# Minibinder variants against a bacterial bS18 acetyltransferase

The target was the bacterial [ribosomal protein bS18]-alanine N-acetyltransferase.

Target sequence: MHESDIPEVLEIERMSFTTPWSEAVFYNEIYRPFSITRVAFAGEKLVGYICANQIIDEGHILNLAVHPDYRRRSIASTLVEGILKELKDCECRVLYLEVRISNHAARKLYEGFGFKVVGIRKCYYVSPIEDAVIMMLEM

Starting binder sequence: EPDYDEFPKISEETKATYKLIQALLRRYKALLADKSADPAEIEATRNELFRVEYELRRRSLGIPI

Computed backbone of the complex, before any changes:
């Protein structure tokens, strides 16, 4: 992900989340220590992105979104596969993420990669207030 | 290693946090290389790294620390 991608990334972010990341958050994420940020294109159109990081031997997926009109084309799976490859190349031992407990589509996607629910963060999300599930993949 | 003082769009709070992560990781690597290092100090440095990382994730969600 480059700074020049942020306008198109923000468009998808605002369509995908009730509490979208700001421009400043995406800018910071590009330069965050040990960040791994990737974008997906359909032709010249930016259609998805993933933000992850790795600290020592633990990774985290921070954000994943696909443009609503480009869903069901395995774009999210391709982005996750790319992150898994990079984390394995960097000797990542374990990968964590949080999702809304009601986000059954994302949970099914991650379960398909072998992620398992390992905990709950009560009232982690807002708008609406909702618990997060913590999912983990051993790598 | 980025010089975060060269990125005026990043807030001073975020720069300080990024510099802290870098310093903690340097300390962690130095402790691992020292055969006489206290295992408890290694674990404490690791735990502080993950605590700081968790706080950054919460800022992205707009959740107060």
């Amino acid at each position: 992900m480059h700074e020049s991608d942020i306008p198109e990334v923000l468009e998808i972010e605002r369509m995908s989340f009730t509490t979208p990341w700001s421009e400043a958050v995406f800018y910071n994420e590009i330069y965050r220590p040990f960040s791994i940020t990737r974008v997906a294109f359909a032709g010249e159109k930016l259609v998805g992105y993933i933000c992850a990081n790795q600290i020592i031997d633990e990774g985290h997926i921070l954000n994943l979104a696909v443009h609503p009109d480009y869903r069901r084309r395995s774009i999210a799976s391709t982005l996750v596969e790319g992150i898994l490859k990079e984390l394995k190349d960097c000797e990542c031992r374990v990968l964590y993420l949080e999702v809304r407990i009601s986000n059954h589509a994302a949970r099914k996607l991650y379960e398909g990669f072998g992620f398992k629910v390992v905990g709950i963060r009560k009232c982690y999300y807002v708008s609406p207030i909702e618990d997060a599930v913590i999912m983990m993949l051993e790598m | 290693e980025p010089d975060y003082d060269e990125f005026p769009k990043i807030s001073e709070e975020t720069k300080a946090t990024y510099k802290l992560i870098q310093a903690l990781l340097r300390r962690y690597k130095a402790l691992l290389a020292d055969k006489s290092a206290d295992p408890a100090e290694i674990e404490a440095t690791r735990n502080e790294l993950f605590r700081v990382e968790y706080e950054l994730r919460r800022r992205s969600l707009g959740i107060p620390i």

All structures and changes in binding were predicted by computation, and none was measured.

## The N-terminal loop and helix 1

Trial 1, Phe7Trp + Lys9Met, ranked worse than the starting design, which remained the running best. Both positions lay in the binder's N-terminal loop and kept their partners on a target helix, residue 7 against Tyr31 and residue 9 against Tyr27. Binder Ile10 also reached target Tyr31. These contacts did not explain the decline.

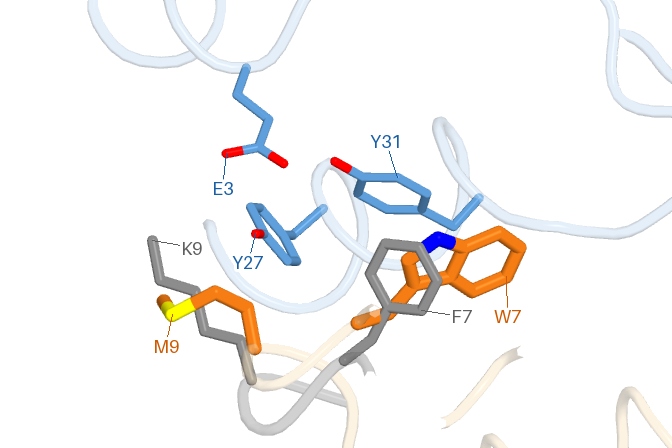
Phe7Trp + Lys9Met beside target Glu3, Tyr27 and Tyr31, with old side chains in gray, new ones in orange and target residues in blue. Dashes in these pictures mark polar contacts in a single prediction; a bond that most other predictions lack is treated as absent in the text.

In trial 2, Phe7Leu ranked about level with the start and was not kept. Leucine rested on target Tyr31 as phenylalanine had, suggesting that this contact did not need an aromatic ring. Binder Pro2 and Ile10 also met Tyr31, while binder Thr14 and Ser60 lost their packing against target Asn28 and Trp21, respectively.

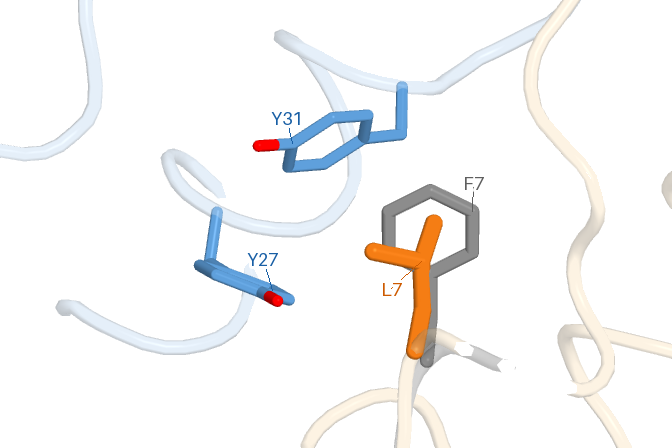
Phe7Leu with target Tyr27 and Tyr31.

The calculation favored trial 3, Phe7Leu + Ile10Leu + Leu25Asn, which became the running best. Leu7 stayed on target Tyr31, and Leu10 extended the old contact with target Tyr27 to Asn28. In binder helix 1, polar Asn25 lay against target Phe34 as leucine had, and Tyr18 gained target Tyr31. Binder Thr14, Tyr54 and Ser60 lost packing contacts. Since Phe7Leu alone had been neutral, the gain probably involved one or both of the other mutations. Leucine branches farther from the backbone than isoleucine, which may have suited position 10.

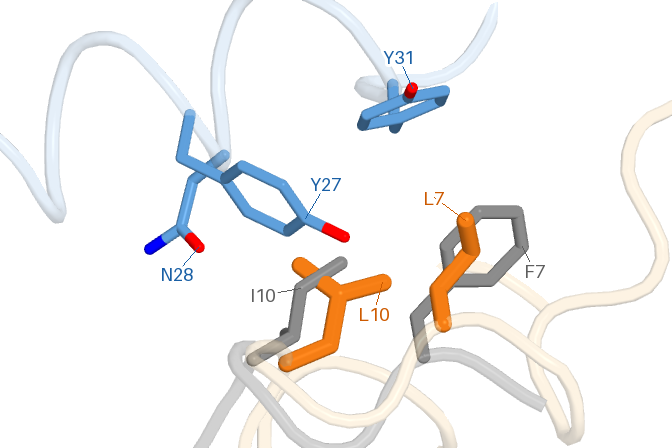
Phe7Leu + Ile10Leu with target Tyr27, Asn28 and Tyr31.

Trial 4, Leu10Asn + Tyr28Trp + Ser60Ile, ranked far worse and was dropped. In the running best, Leu10 had covered target Tyr27 and Asn28, Tyr28 in helix 1 had leaned on target Ile56, and Ser60 in helix 2 had grazed target Trp21 and Arg32. The variant could not be placed reliably on the target, so its contacts were unknown. A polar residue at 10 or extra bulk at 28 or 60 could each have been responsible.

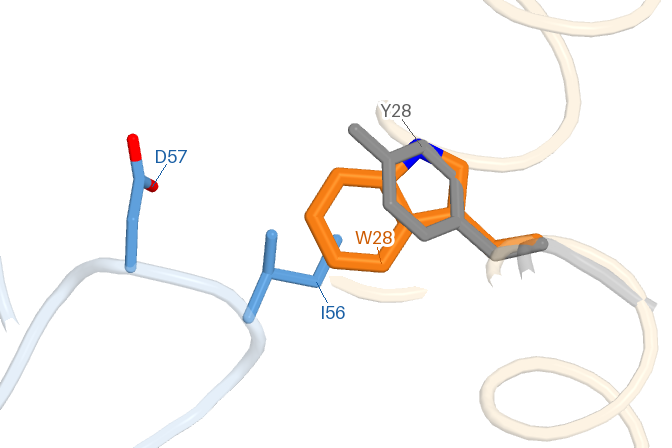
Tyr28Trp near target Ile56 and Asp57, with the variant laid onto the earlier design's pose.

Tyr18Ile, the only mutation in trial 5, was strongly disfavored and was discarded. From helix 1, tyrosine had hydrogen-bonded to the backbone of target Asn28 and nestled against Asn28, Tyr31, Arg32 and Pro33, where the target helix gave way to a loop. With isoleucine, no trustworthy model of the complex emerged. A short, branched side chain probably could not cover the surface spanned by the flat ring.

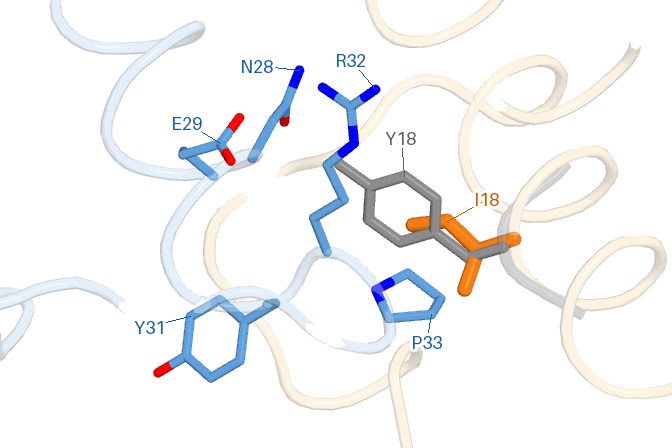
Tyr18Ile laid onto the earlier design's pose, among target Asn28, Glu29, Tyr31, Arg32 and Pro33.

## The helical face and the C-terminal tail

Trial 6 introduced Glu53Phe + Ile65Asn and ranked better, so both were carried forward. In helix 2, Glu53 had formed a salt bridge with target Arg32, hydrogen-bonded to target Asn53 and touched target Ile55. Phenylalanine gave up the polar bonds but lay against all of these residues and target Phe34, a plausible fit for a partly hydrophobic patch.

At the binder's tail, Ile65 had contacted target Phe17, Leu64 and Ala106. Asn65 kept Phe17 and made hydrogen bonds to target Glu13 and, backbone to backbone, target Leu62. Binder Tyr54 gained target Ile55 and Glu58, and binder Pro64 gained target Tyr124, while binder Tyr4, Tyr18 and Arg46 lost some interactions. Neither mutation could be credited alone.

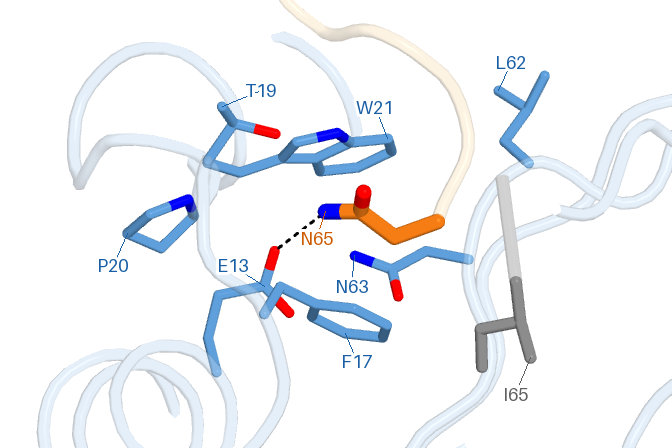
Ile65Asn near target Glu13, Phe17 and Leu62, with the old binder laid onto the new pose.

Phe50Met left the ranking essentially unchanged in trial 7 and was not adopted. From helix 2, methionine met target Ile55, Ile56 and Glu58, just as phenylalanine had. A flexible hydrophobic chain appeared able to stand in for the ring.

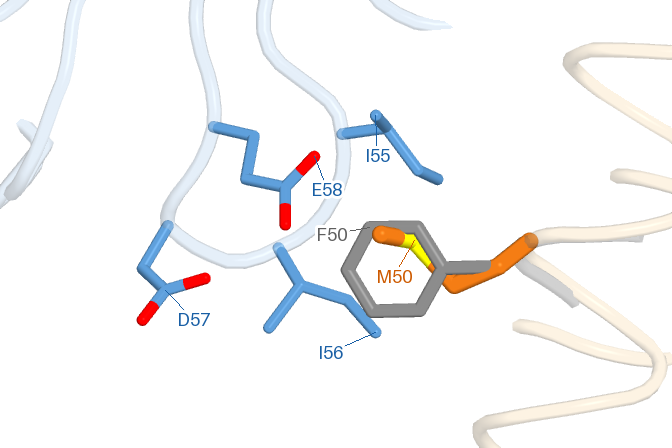
Phe50Met with target Ile55, Ile56, Asp57 and Glu58.

Trial 8, Tyr18Phe + Phe50Lys, was neither favored nor disfavored, and the running best stood. Phe18 lost the hydrogen bond to the backbone of target Asn28 but stayed against target Tyr31, Arg32 and Pro33. Taken with Tyr18Ile, this suggested that the ring mattered more than its hydroxyl. Lys50 kept target Ile56, left Ile55 and formed salt bridges with target Asp57 and Glu58, perhaps making up for lost packing with charge pairing.

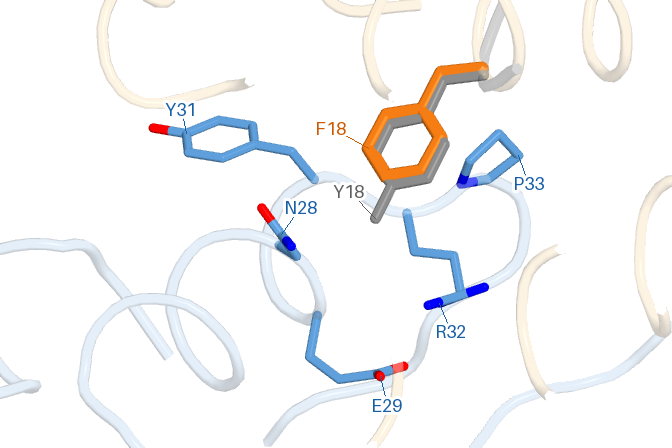
Tyr18Phe with target Asn28, Glu29, Tyr31, Arg32 and Pro33.

With Tyr18Trp + Ile21Met, trial 9 ranked worse and was set aside. Trp18 kept the tyrosine's packing partners and touched target Asn28 without the backbone hydrogen bond. One turn along helix 1, Met21 contacted target Pro33 and Phe34 like the isoleucine before it. Binder Tyr4, Tyr54 and Asn65 gained contacts, but Leu10 lost target Asn28, and Phe53 and Leu56 both lost target Arg32. The larger ring or the longer methionine may have disturbed the neighboring packing.

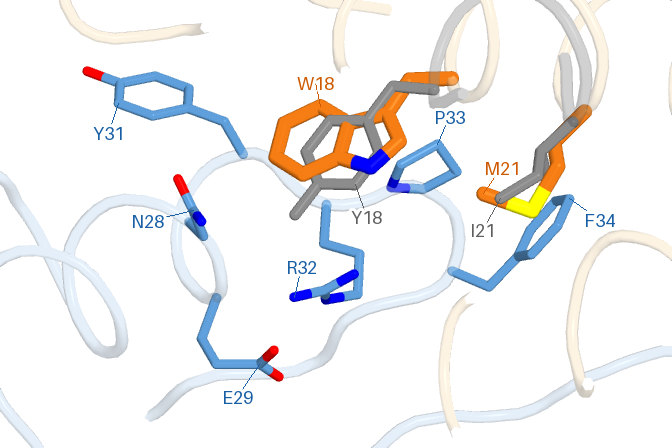
Tyr18Trp + Ile21Met with target Asn28, Tyr31, Arg32, Pro33 and Phe34.

Trial 10, Thr14Tyr + Ile63Leu + Pro64Met, ranked on a par with the running best and did not replace it. In helix 1, Tyr14 settled against target Asn28, which threonine had only brushed. In the tail, Leu63 lost a backbone hydrogen bond to target Trp21 but spread from target Tyr125 to Tyr124 and Val126. Met64 kept the proline's contacts with target Tyr124 and Tyr125, adding target Leu62, Glu98 and a backbone hydrogen bond to Tyr124. Binder Asn65 also bonded to the backbone of target Thr19. The broader contact brought no gain in predicted binding.

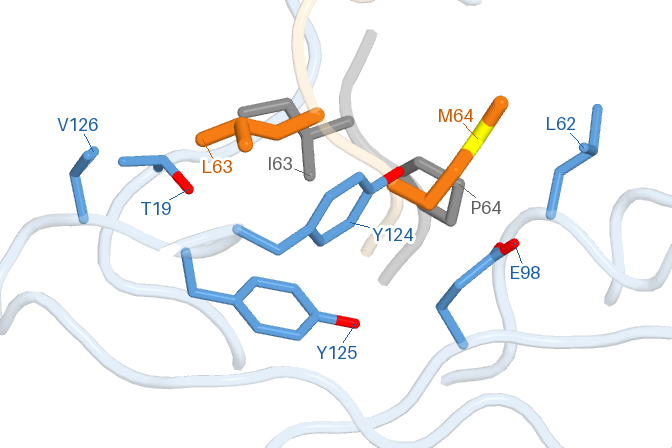
Ile63Leu + Pro64Met with target Thr19, Leu62, Glu98, Tyr124, Tyr125 and Val126.

The calculation was indifferent to trial 11, Arg58Ser + Arg59Ser + Asn65Trp, which was not kept. Positions 58 and 59 in helix 2 had no persistent target partner before or after. Trp65 stayed on target Phe17 but lost the hydrogen bonds to target Glu13 and Leu62, suggesting that these were dispensable. Elsewhere, binder Arg57 gained a salt bridge with target Glu98, and Leu56 came away from target Arg32.

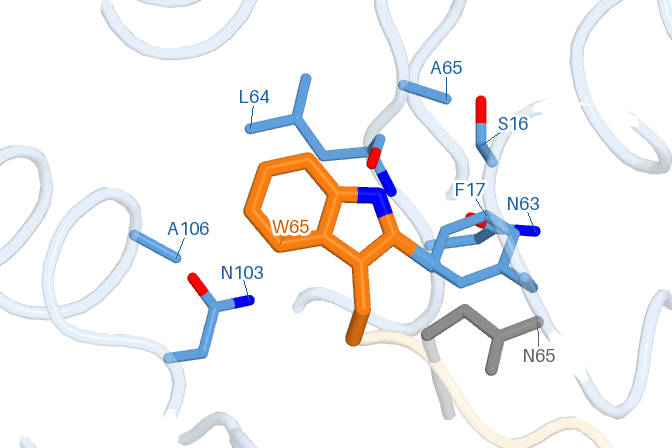
Asn65Trp near target Phe17, Asn63, Leu64 and Ala106.

## Helix 2 and the target's charged loops

Leu56Glu ranked better in trial 12 and became the running best. Leucine had lain against target Arg32, whereas glutamate formed a salt bridge with it. Binder Arg57 also gained a hydrogen bond to target Asn53. As the sole mutation, Leu56Glu earned the credit, probably because it gave Arg32 an acidic partner to replace the one removed by Glu53Phe.

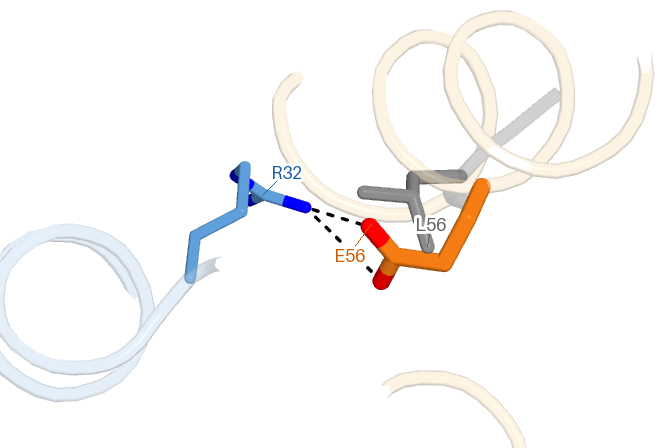
Leu56Glu with target Arg32.

Trial 13, Leu49Lys + Phe50Tyr + Ser60Asn, was disfavored and went no further. Lys49 kept the leucine's contacts with target Phe34, Ile55 and Ile56, but brought a charge to that hydrophobic surface. Tyr50 stayed on Ile55 and Ile56 and exchanged contact with target Glu58 for a hydrogen bond to target Asp57, which lost its salt bridge with binder Arg46. Asn60 lacked the serine's hydrogen bond to target Arg32, only skimming it and target Val25. Any of these changes could have contributed.

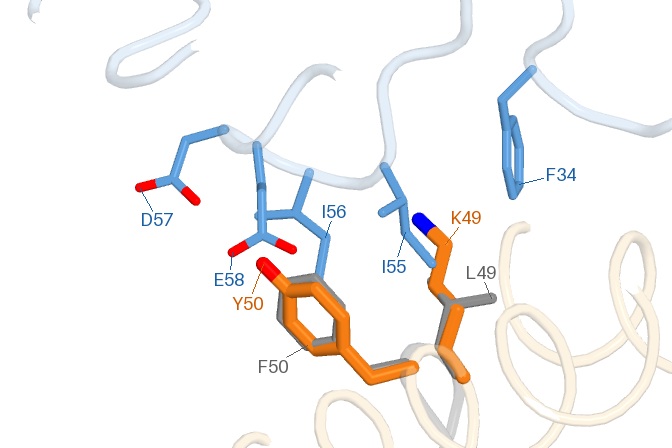
Leu49Lys + Phe50Tyr with target Phe34, Ile55, Ile56, Asp57 and Glu58.

Tested alone in trial 14, Phe50Lys ranked about the same, so phenylalanine stayed. Lysine lost target Ile55, kept Ile56 and turned the packing against target Glu58 into a salt bridge. In agreement with trials 7 and 8, position 50 seemed to sit on a border where either hydrophobic contact or positive charge could serve.

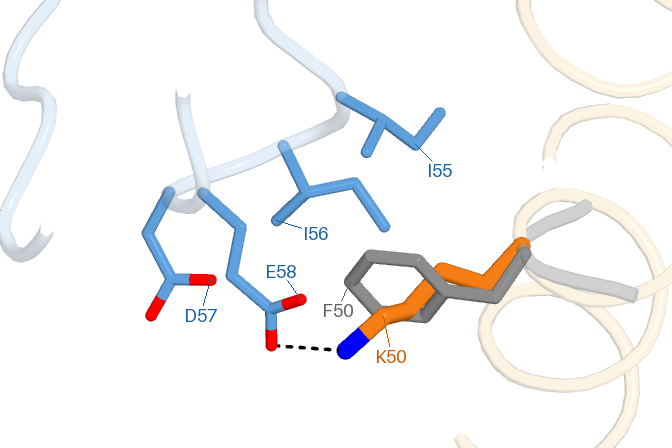
Phe50Lys with target Ile55, Ile56, Asp57 and Glu58.

## Around target Trp21, Tyr27 and Phe34

Tyr4Ile + Lys9Met + Leu61Tyr ranked far worse in trial 15 and was rejected. In the N-terminal loop, residue 4 had only glancing contact before and after, while Met9 stayed on target Tyr27 and added a backbone hydrogen bond to it. In helix 2, Tyr61 kept target Trp21 and Leu62 and also reached Val25. Binder Asn65 gained target Asn63, and Leu49 lost target Phe34. These modest shifts did not account for so large a fall. Lys9Met had also appeared in the disfavored trial 1, but was never isolated.

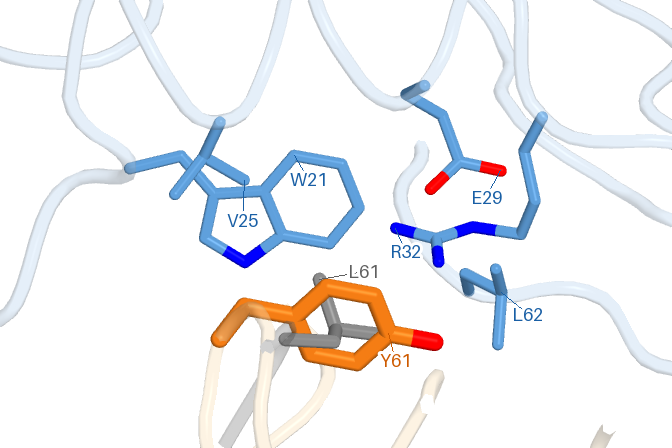
Leu61Tyr with target Trp21, Val25, Glu29, Arg32 and Leu62.

The calculation strongly disfavored trial 16, Ile21Arg + Phe53Met, leaving the running best unchanged. Ile21 had covered target Pro33 and Phe34 from helix 1, while Phe53 had met target Arg32, Phe34, Asn53 and Ile55 from helix 2. The variant's placement was too uncertain to assign contacts. A charge on this hydrophobic patch near the like-charged Arg32, the loss of the ring, or both may have been the cause.

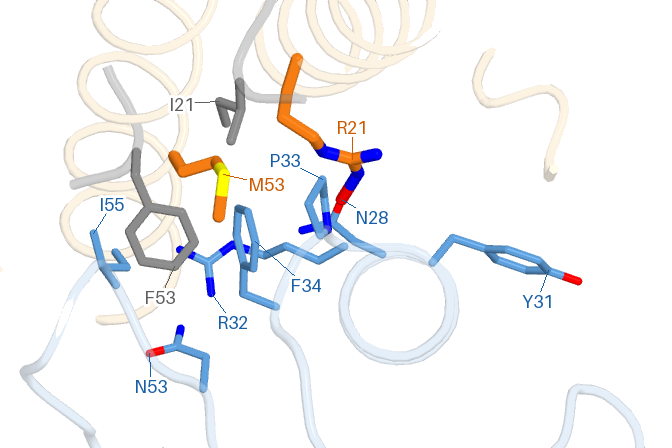
Ile21Arg + Phe53Met laid onto the earlier design's pose, near target Arg32, Pro33, Phe34, Asn53 and Ile55.

## The whole interface

The best design overall came from trial 12 and carried Phe7Leu + Ile10Leu + Leu25Asn + Glu53Phe + Leu56Glu + Ile65Asn. It ranked far better than the start, and its interface was predicted with confidence.

Final binder sequence: EPDYDELPKLSEETKATYKLIQALNRRYKALLADKSADPAEIEATRNELFRVFYEERRRSLGIPN

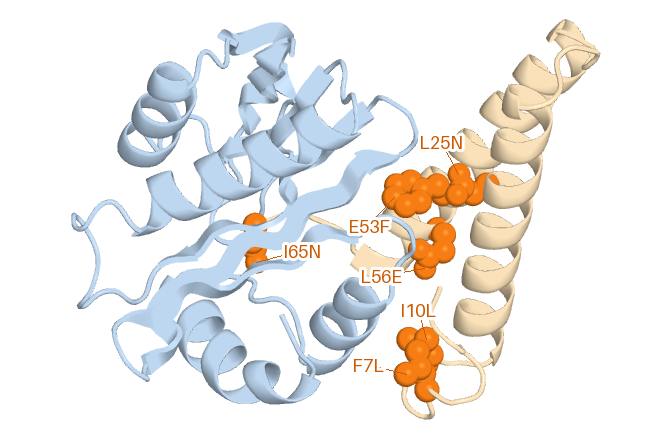
The final complex, with the target in pale blue, the binder in pale orange and side chains that differ from the start as orange spheres.

The predictions favored a largely hydrophobic binder face over target Tyr31, Pro33, Phe34, Ile55 and Ile56. Binder position 18 did best with a tyrosine or phenylalanine ring, supported by Ile21, Leu49 and Phe53. Beside this core, glutamate at 56 facing target Arg32 was the only improvement traced to a single mutation. On the flanks, the favored design used Leu7, Lys9 and Leu10 against target Tyr27, Asn28 and Tyr31, Arg46 against target Asp57, and Leu61 against target Trp21 and Leu62.

Binder position 7 accepted phenylalanine or leucine, and position 50 accepted phenylalanine, methionine or lysine. Positions 14, 58, 59 and 63 to 65 tolerated grouped changes, though extra contacts there did not by themselves improve predicted binding.

The clearest thing to avoid was replacing the ring at 18 with isoleucine. With less certainty, because each came alongside other mutations, the predictions also argued against positive charge at 21 or 49, asparagine at 10, methionine at 9 or 53, and bulkier side chains such as tryptophan at 7, 18 or 28, isoleucine or asparagine at 60, and tyrosine at 61.